The binder covered a largely helical surface of an Exiguobacterium globin, where a hydrophobic patch lay among arginines and acidic side chains.

Target sequence: MLYEDLGQKDALEQLVTRFYNRVYTDDVLRPLFPPDRQRVEQAQIRFLIQLTGGPKQYDGQDERMNLAMIHRLLPIKEVHAVRWIELMTLTIEETIEDTEAATRLIERLRIGAFNVLRICDAHQNG

Starting binder, two helices joined by a loop: MLTLEELDAINDQKKRIYEAALARLDERGISLFDFDGPDKRGPALMRGYINMVAAHQAERARILAQ

Computed backbone of the complex, before any changes:
Amino acid sequence: MLYEDLGQKDALEQLVTRFYNRVYTDDVLRPLFPPDRQRVEQAQIRFLIQLTGGPKQYDGQDERMNLAMIHRLLPIKEVHAVRWIELMTLTIEETIEDTEAATRLIERLRIGAFNVLRICDAHQNG
Amino acid sequence: MLTLEELDAINDQKKRIYEAALARLDERGISLFDFDGPDKRGPALMRGYINMVAAHQAERARILAQ
């Protein structure tokens, strides 16, 4: 299970903290993210646990199962998806020692990020 | 050499093809995120979409640098 190969919840929490240190200082991504960073980080941790096959997360499941619908009104452009994956890839590579597990996580996250972009792009009547 | 307008029109056509394929998977209830299951059509289709976006962005950047 990818969740266990990554180091479970503790590893995902460390990854998320380091990632959002980068996001909240990045001129491209920062404007997309609300000031309540703690809430953003908690949502990301729950999403990563589910994405990697970890324990089911009960609270917020309805919103998490429809993640793309939640994001559809944000002005997300191709540059944002590309930048998000760049910063996440750097953070995964410096946090996760198991390179095979890191590659698998990056692949899943790339698909998730670009699905959000696709739905936002269609919704904005491009 | 393609203009930006011609490049964007070609990419829009590819985008419509991917959206139609994604819609067919959605009608069947096939998840884009079933990474551990036997059905890889969702993830594979999304990888194709990602490659299309990357190629489009790279070619746009080349034209704009001219």

Every structure and outcome here came from computation, and none from experiment. Each trial made substitutions in the template, meaning the best binder up to that point.

## Trial 1: position 32

The L32->Y variant looked like a worse binder than the template in the prediction. In the loop, L32 had grazed target I111, N115 and R118. With tyrosine there was no reliable pose, perhaps because the ring was too bulky.

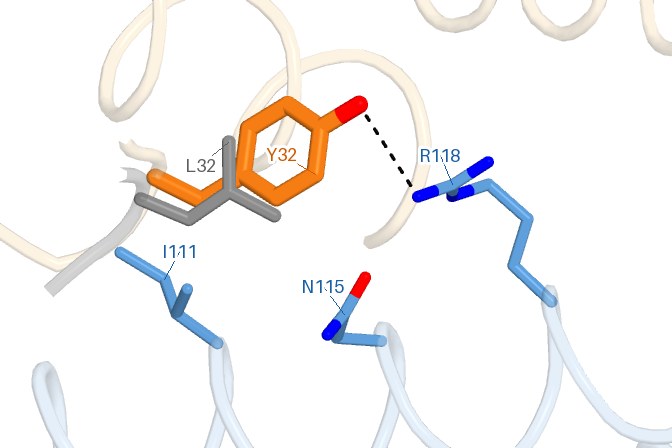
L32->Y, with the old side chain gray, the new one orange, and target I111, N115 and R118 blue. These views use one predicted model apiece and draw its polar contacts as dashes; the text follows the consensus of the predictions, so the two can differ.

## Trial 2: positions 1 and 56

On this prediction, M1->Q/H56->F would weaken binding. The binder's M1 had made no consistent contact, and H56 in helix 2 only brushed target E78. The variant could not be placed with confidence, which such marginal contacts did not explain.

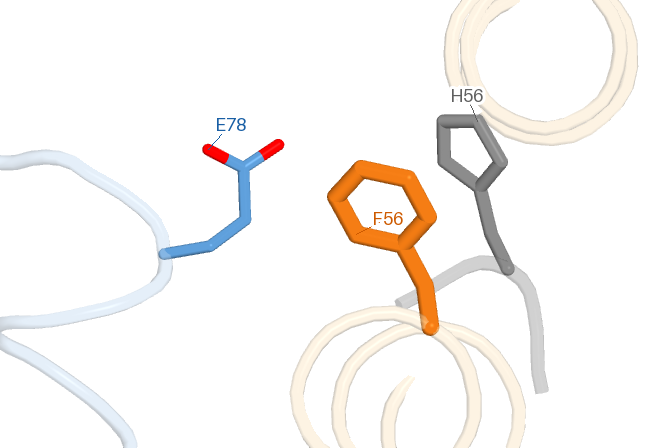
H56->F beside target E78.

## Trial 3: position 50

For I50->H, the computed verdict was detrimental. From helix 2, I50 had rested against target R110, I111 and F114. Histidine left the pose uncertain, possibly because its polar ring suited that mostly greasy surface poorly.

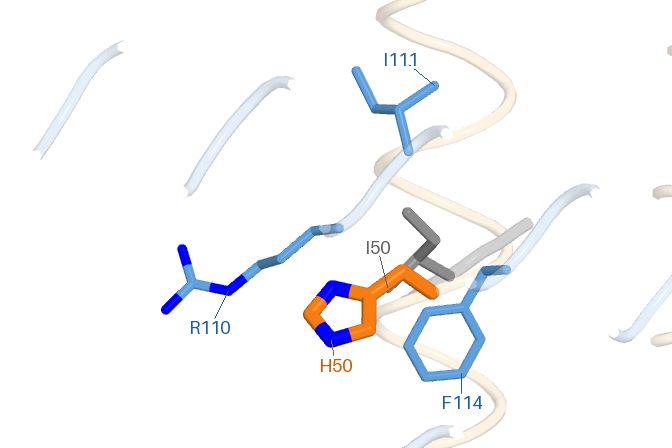
I50->H with target R110, I111 and F114.

## Trial 4: position 50

I'd call I50->E neutral for predicted binding. The binder adopted a different pose, with glutamate forming salt bridges to target R104 and R108. These may have offset the lost packing, so the tie did not show that the original site accepted a charge.

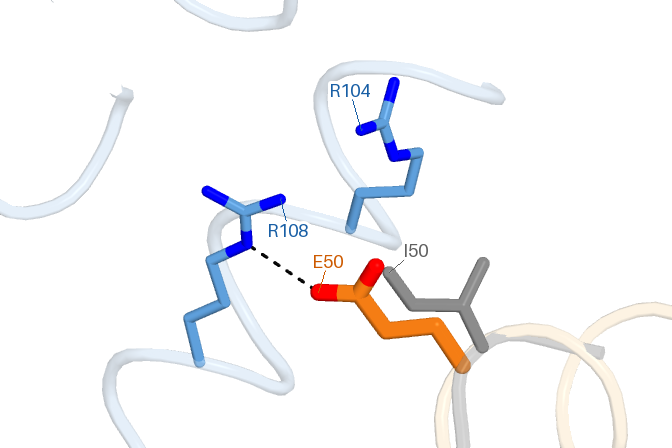
I50->E with target R104 and R108, the old binder laid onto the new pose.

## Trial 5: position 47

R47->M seemed to hurt predicted binding badly. R47 in helix 2 had formed a salt bridge with target E107. Methionine, long but uncharged, gave no dependable pose, suggesting that charge mattered here.

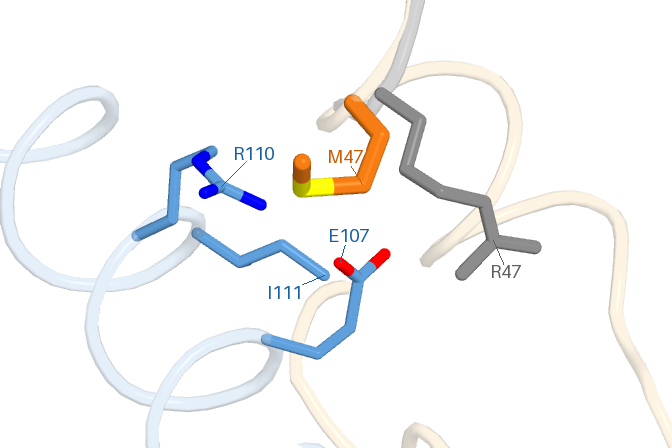
R47->M laid onto the earlier pose, with target E107, R110 and I111.

## Trial 6: positions 35 and 57

As modelled, F35->W/Q57->N looked like a poorer binder. F35 in the loop had lain against target L51, R108 and I111, while Q57 in helix 2 hydrogen-bonded to target E78. The pose became uncertain, and either the larger ring or the shorter amide could have been responsible.

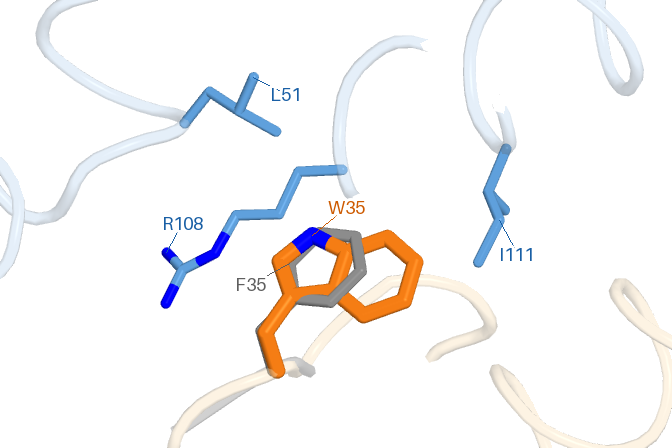
F35->W with target L51, R108 and I111.

## Trial 7: positions 35 and 53

F35->M/V53->W was predicted to weaken binding. It removed the ring at 35 and enlarged V53, which had fitted against target E78, F114 and L117 from helix 2. No convincing pose emerged to distinguish lost packing from crowding.

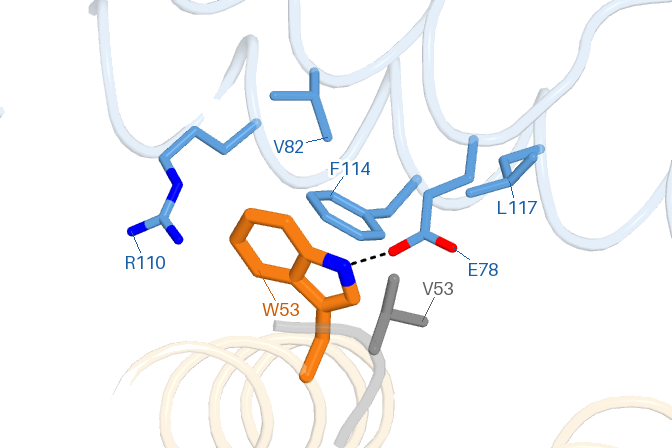
V53->W with target E78, V82, R110, F114 and L117.

## Trial 8: position 50

The computed verdict on I50->A was strongly beneficial, and it became the template. Alanine kept contact with target R110 and F114 but not I111. Binder N51 gained a hydrogen bond to target R110 and Q57 reached target V79 and V82, although F33 lost target G112. The smaller side chain may have let helix 2 settle differently.

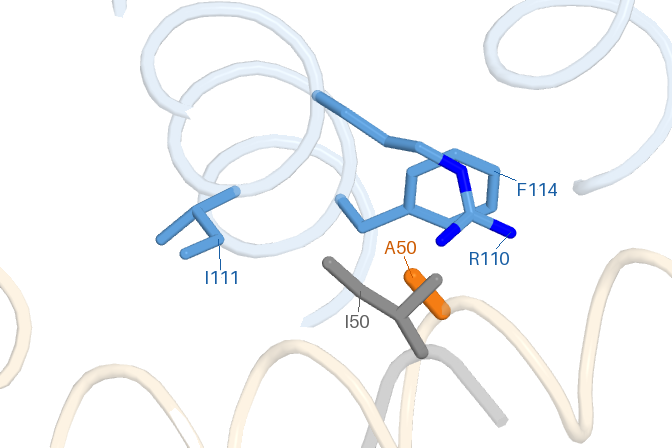
I50->A with target R110, I111 and F114.

## Trial 9: position 32

I'd call L32->V a predicted winner, and it was carried forward. Valine sat against target I111 and N115, which leucine had only skimmed. Binder F33 gained contact with target L51 and G112, and D26 formed a salt bridge with target R118, while Q57 lost target V79. A compact residue plausibly seated the loop better, consistent with tyrosine's poor showing.

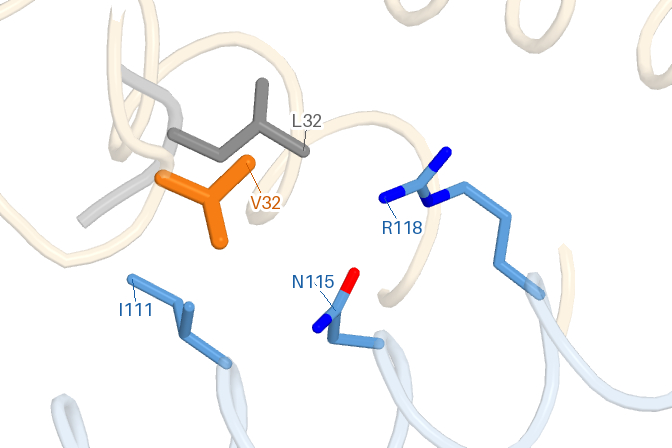
L32->V with target I111, N115 and R118.

## Trial 10: position 47

R47->K seemed to do nothing for predicted binding, so arginine stayed. Lysine lost the salt bridge to target E107 and merely brushed target R110 and I111, while binder Q57 regained target V79. Set beside methionine, this suggested that positive charge mattered more than that particular bridge.

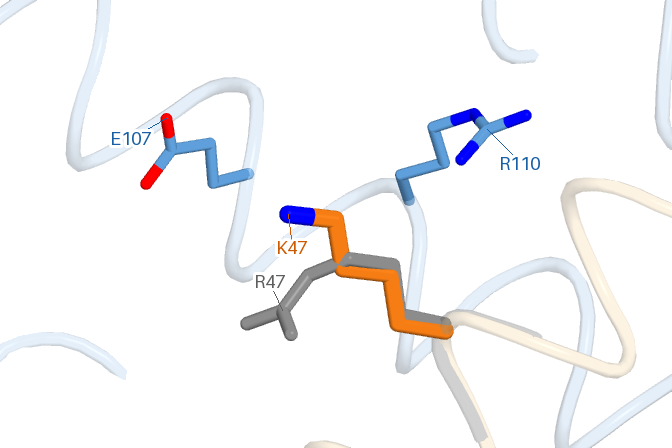
R47->K with target E107 and R110.

## Trial 11: position 36

The D36->I variant looked like a far worse binder in the prediction. D36 had tied the loop to target R108 through a salt bridge. Isoleucine could offer no such pairing, which probably explained the lack of a reliable pose.

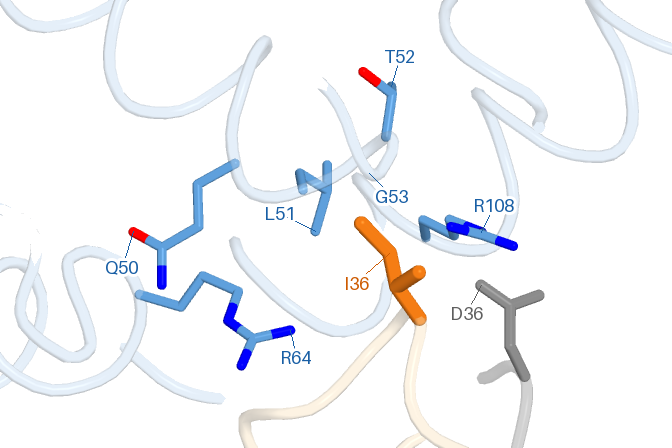
D36->I laid onto the earlier pose, near target L51, T52, G53 and R108.

## Trial 12: positions 35 and 49

On this prediction, F35->L/Y49->E would make binding much weaker. F35 had covered target L51, R108 and I111, and Y49 in helix 2 had leaned on target F114 and R118. Without these rings the binder could not be placed reliably, though neither loss was tested alone.

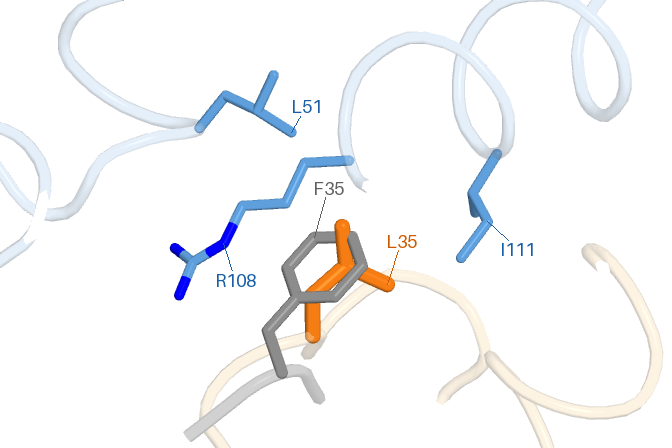
F35->L laid onto the earlier pose, with target L51, R108 and I111.

## Trial 13: positions 19 and 50

For E19->N/A50->I, the computed verdict was beneficial, and both entered the template. In helix 1, E19 had grazed target D121, a like charge, whereas asparagine hydrogen-bonded to target R118. Isoleucine recovered target I111. Binder N11, D26 and V32 lost their respective contacts with target E78, R118 and I111. Since alanine had earlier beaten isoleucine, asparagine may have supplied the gain, but this trial could not separate them.

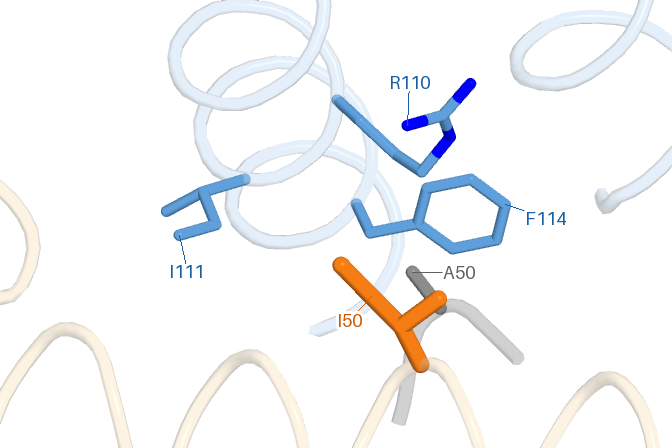
A50->I with target R110, I111 and F114.

## Trial 14: position 33

I'd call F33->Q a heavy loser for predicted binding. The loop's F33 had nestled among target F47, L51, I111 and G112. Glutamine hardly reached them, presumably leaving this hydrophobic patch poorly covered.

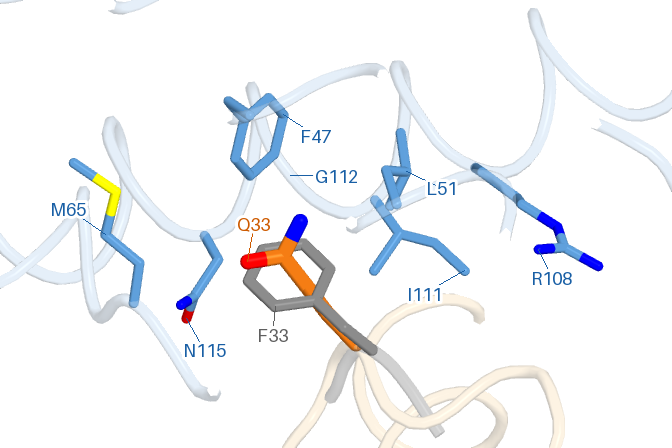
F33->Q among target F47, L51, R108, I111 and G112.

## Trial 15: positions 36 and 47

D36->F/R47->S seemed to hurt modelled binding severely. Phenylalanine lay against target M1, T52, G53 and R108 but gave up the salt bridge to the last. Serine lost the bridge to target E107 and scarcely met target I111. The added packing apparently could not replace the lost charges.

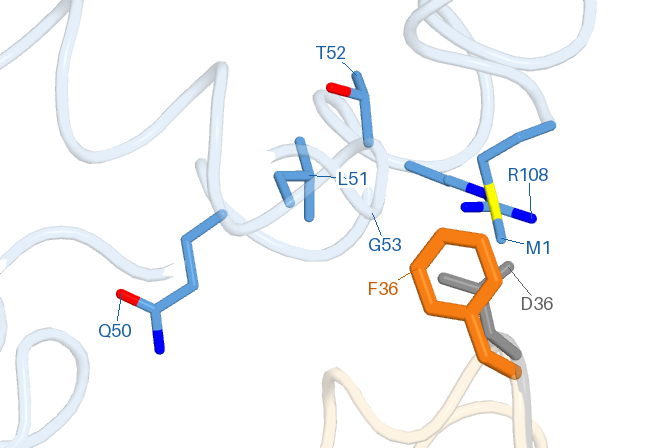
D36->F near target M1, T52, G53 and R108.

## Trial 16: position 57

In the prediction, Q57->K looked neither better nor worse than the template, which was kept. Glutamine by now only skimmed target E78, and lysine did likewise, forming no salt bridge despite its complementary charge.

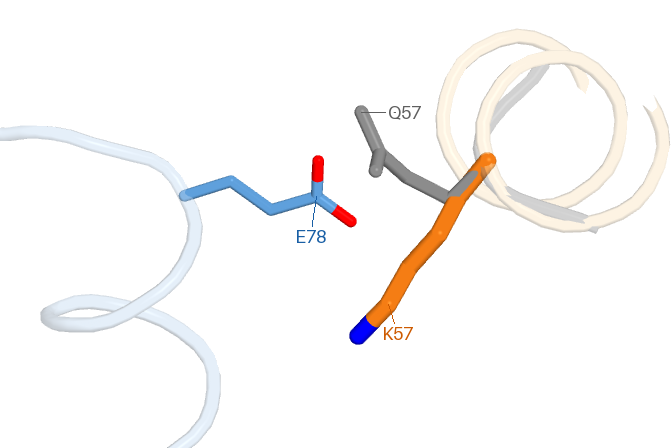
Q57->K beside target E78.

## Trial 17: position 46

M46->N was predicted to make binding far weaker. From helix 2, methionine had stretched across target I111, F114 and N115. Asparagine gave no trustworthy pose, probably being too short and polar for that surface.

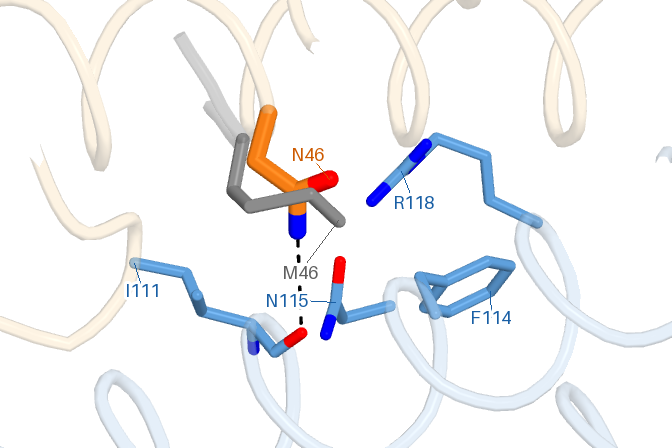
M46->N with target I111, F114, N115 and R118.

## Trial 18: position 19

The computed verdict on N19->L was detrimental. Leucine touched target R118 and D121, but the hydrogen bond to R118 disappeared, as did binder K15's salt bridge to target D121. Binder N11, D26 and V32 regained their earlier contacts, apparently without making up for those polar interactions.

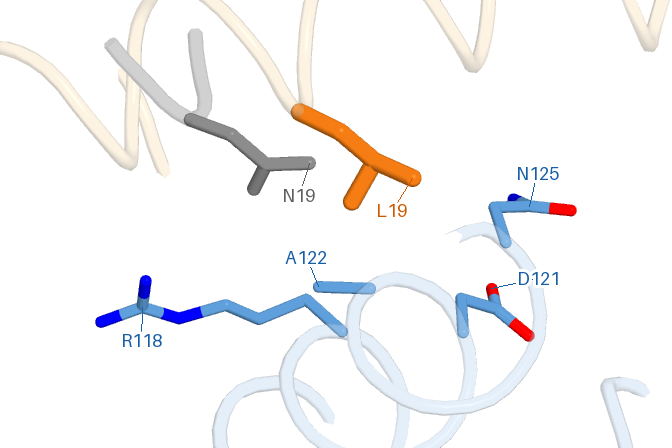
N19->L with target R118, D121, A122 and N125.

## Trial 19: positions 32 and 33

I'd call V32->T/F33->W a predicted loser by a wide margin. Threonine hydrogen-bonded to target N115, where valine had rested. Tryptophan kept target F47, L51 and G112 but exchanged I111 for N115. Binder K15 gained a salt bridge to target E78 and Y49 reached target F114, while N19 lost its hydrogen bond to target R118. The larger ring may have shifted the binder, but neither substitution was isolated.

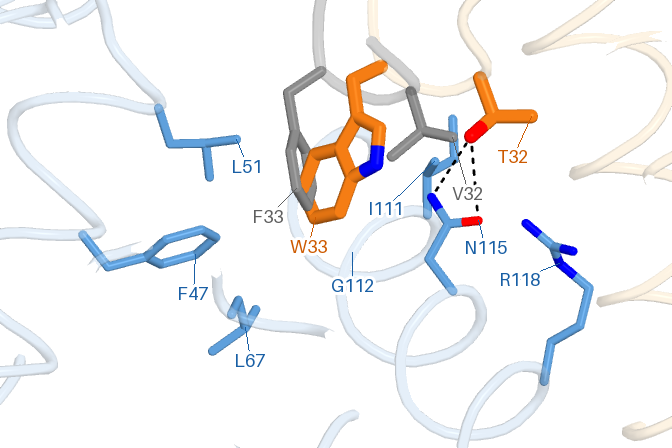
V32->T/F33->W with target F47, L51, I111, G112, N115 and R118.

## The best design and the target's preferences

The best design came from trial 13 and was predicted to bind far better than the start, with a confidently modelled interface. Position 50 having returned to isoleucine, its net substitutions were E19->N/L32->V.

Final binder: MLTLEELDAINDQKKRIYNAALARLDERGISVFDFDGPDKRGPALMRGYINMVAAHQAERARILAQ

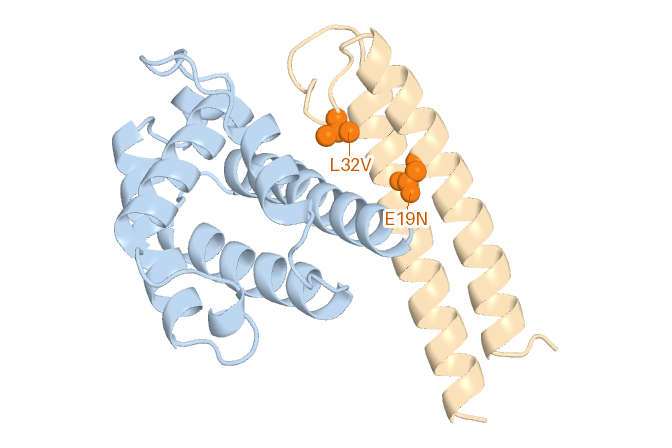
The final complex, with the target pale blue, the binder pale orange and the side chains of E19->N/L32->V as orange spheres.

The predictions favored hydrophobic cover for target L51, I111 and F114, supplied by binder F33 and M46, with a compact valine at 32. F35, Y49 and V53 also lined the interface, though they were changed only in pairs of substitutions, all unfavorable. Position 50 took alanine or isoleucine in this pose, while histidine fared worse and glutamate moved the binder.

Around that core, the predictions favored polar partners: an acid at 36 for target R108, a positive residue at 47 near target E107, and asparagine at 19 for target R118, with binder K15 paired to target D121. Position 57 tolerated glutamine or lysine. The changes to avoid, on these predictions, were polar residues at 33 or 46, a bulky ring at 32, leucine at 19, and loss of charge at 36 or 47.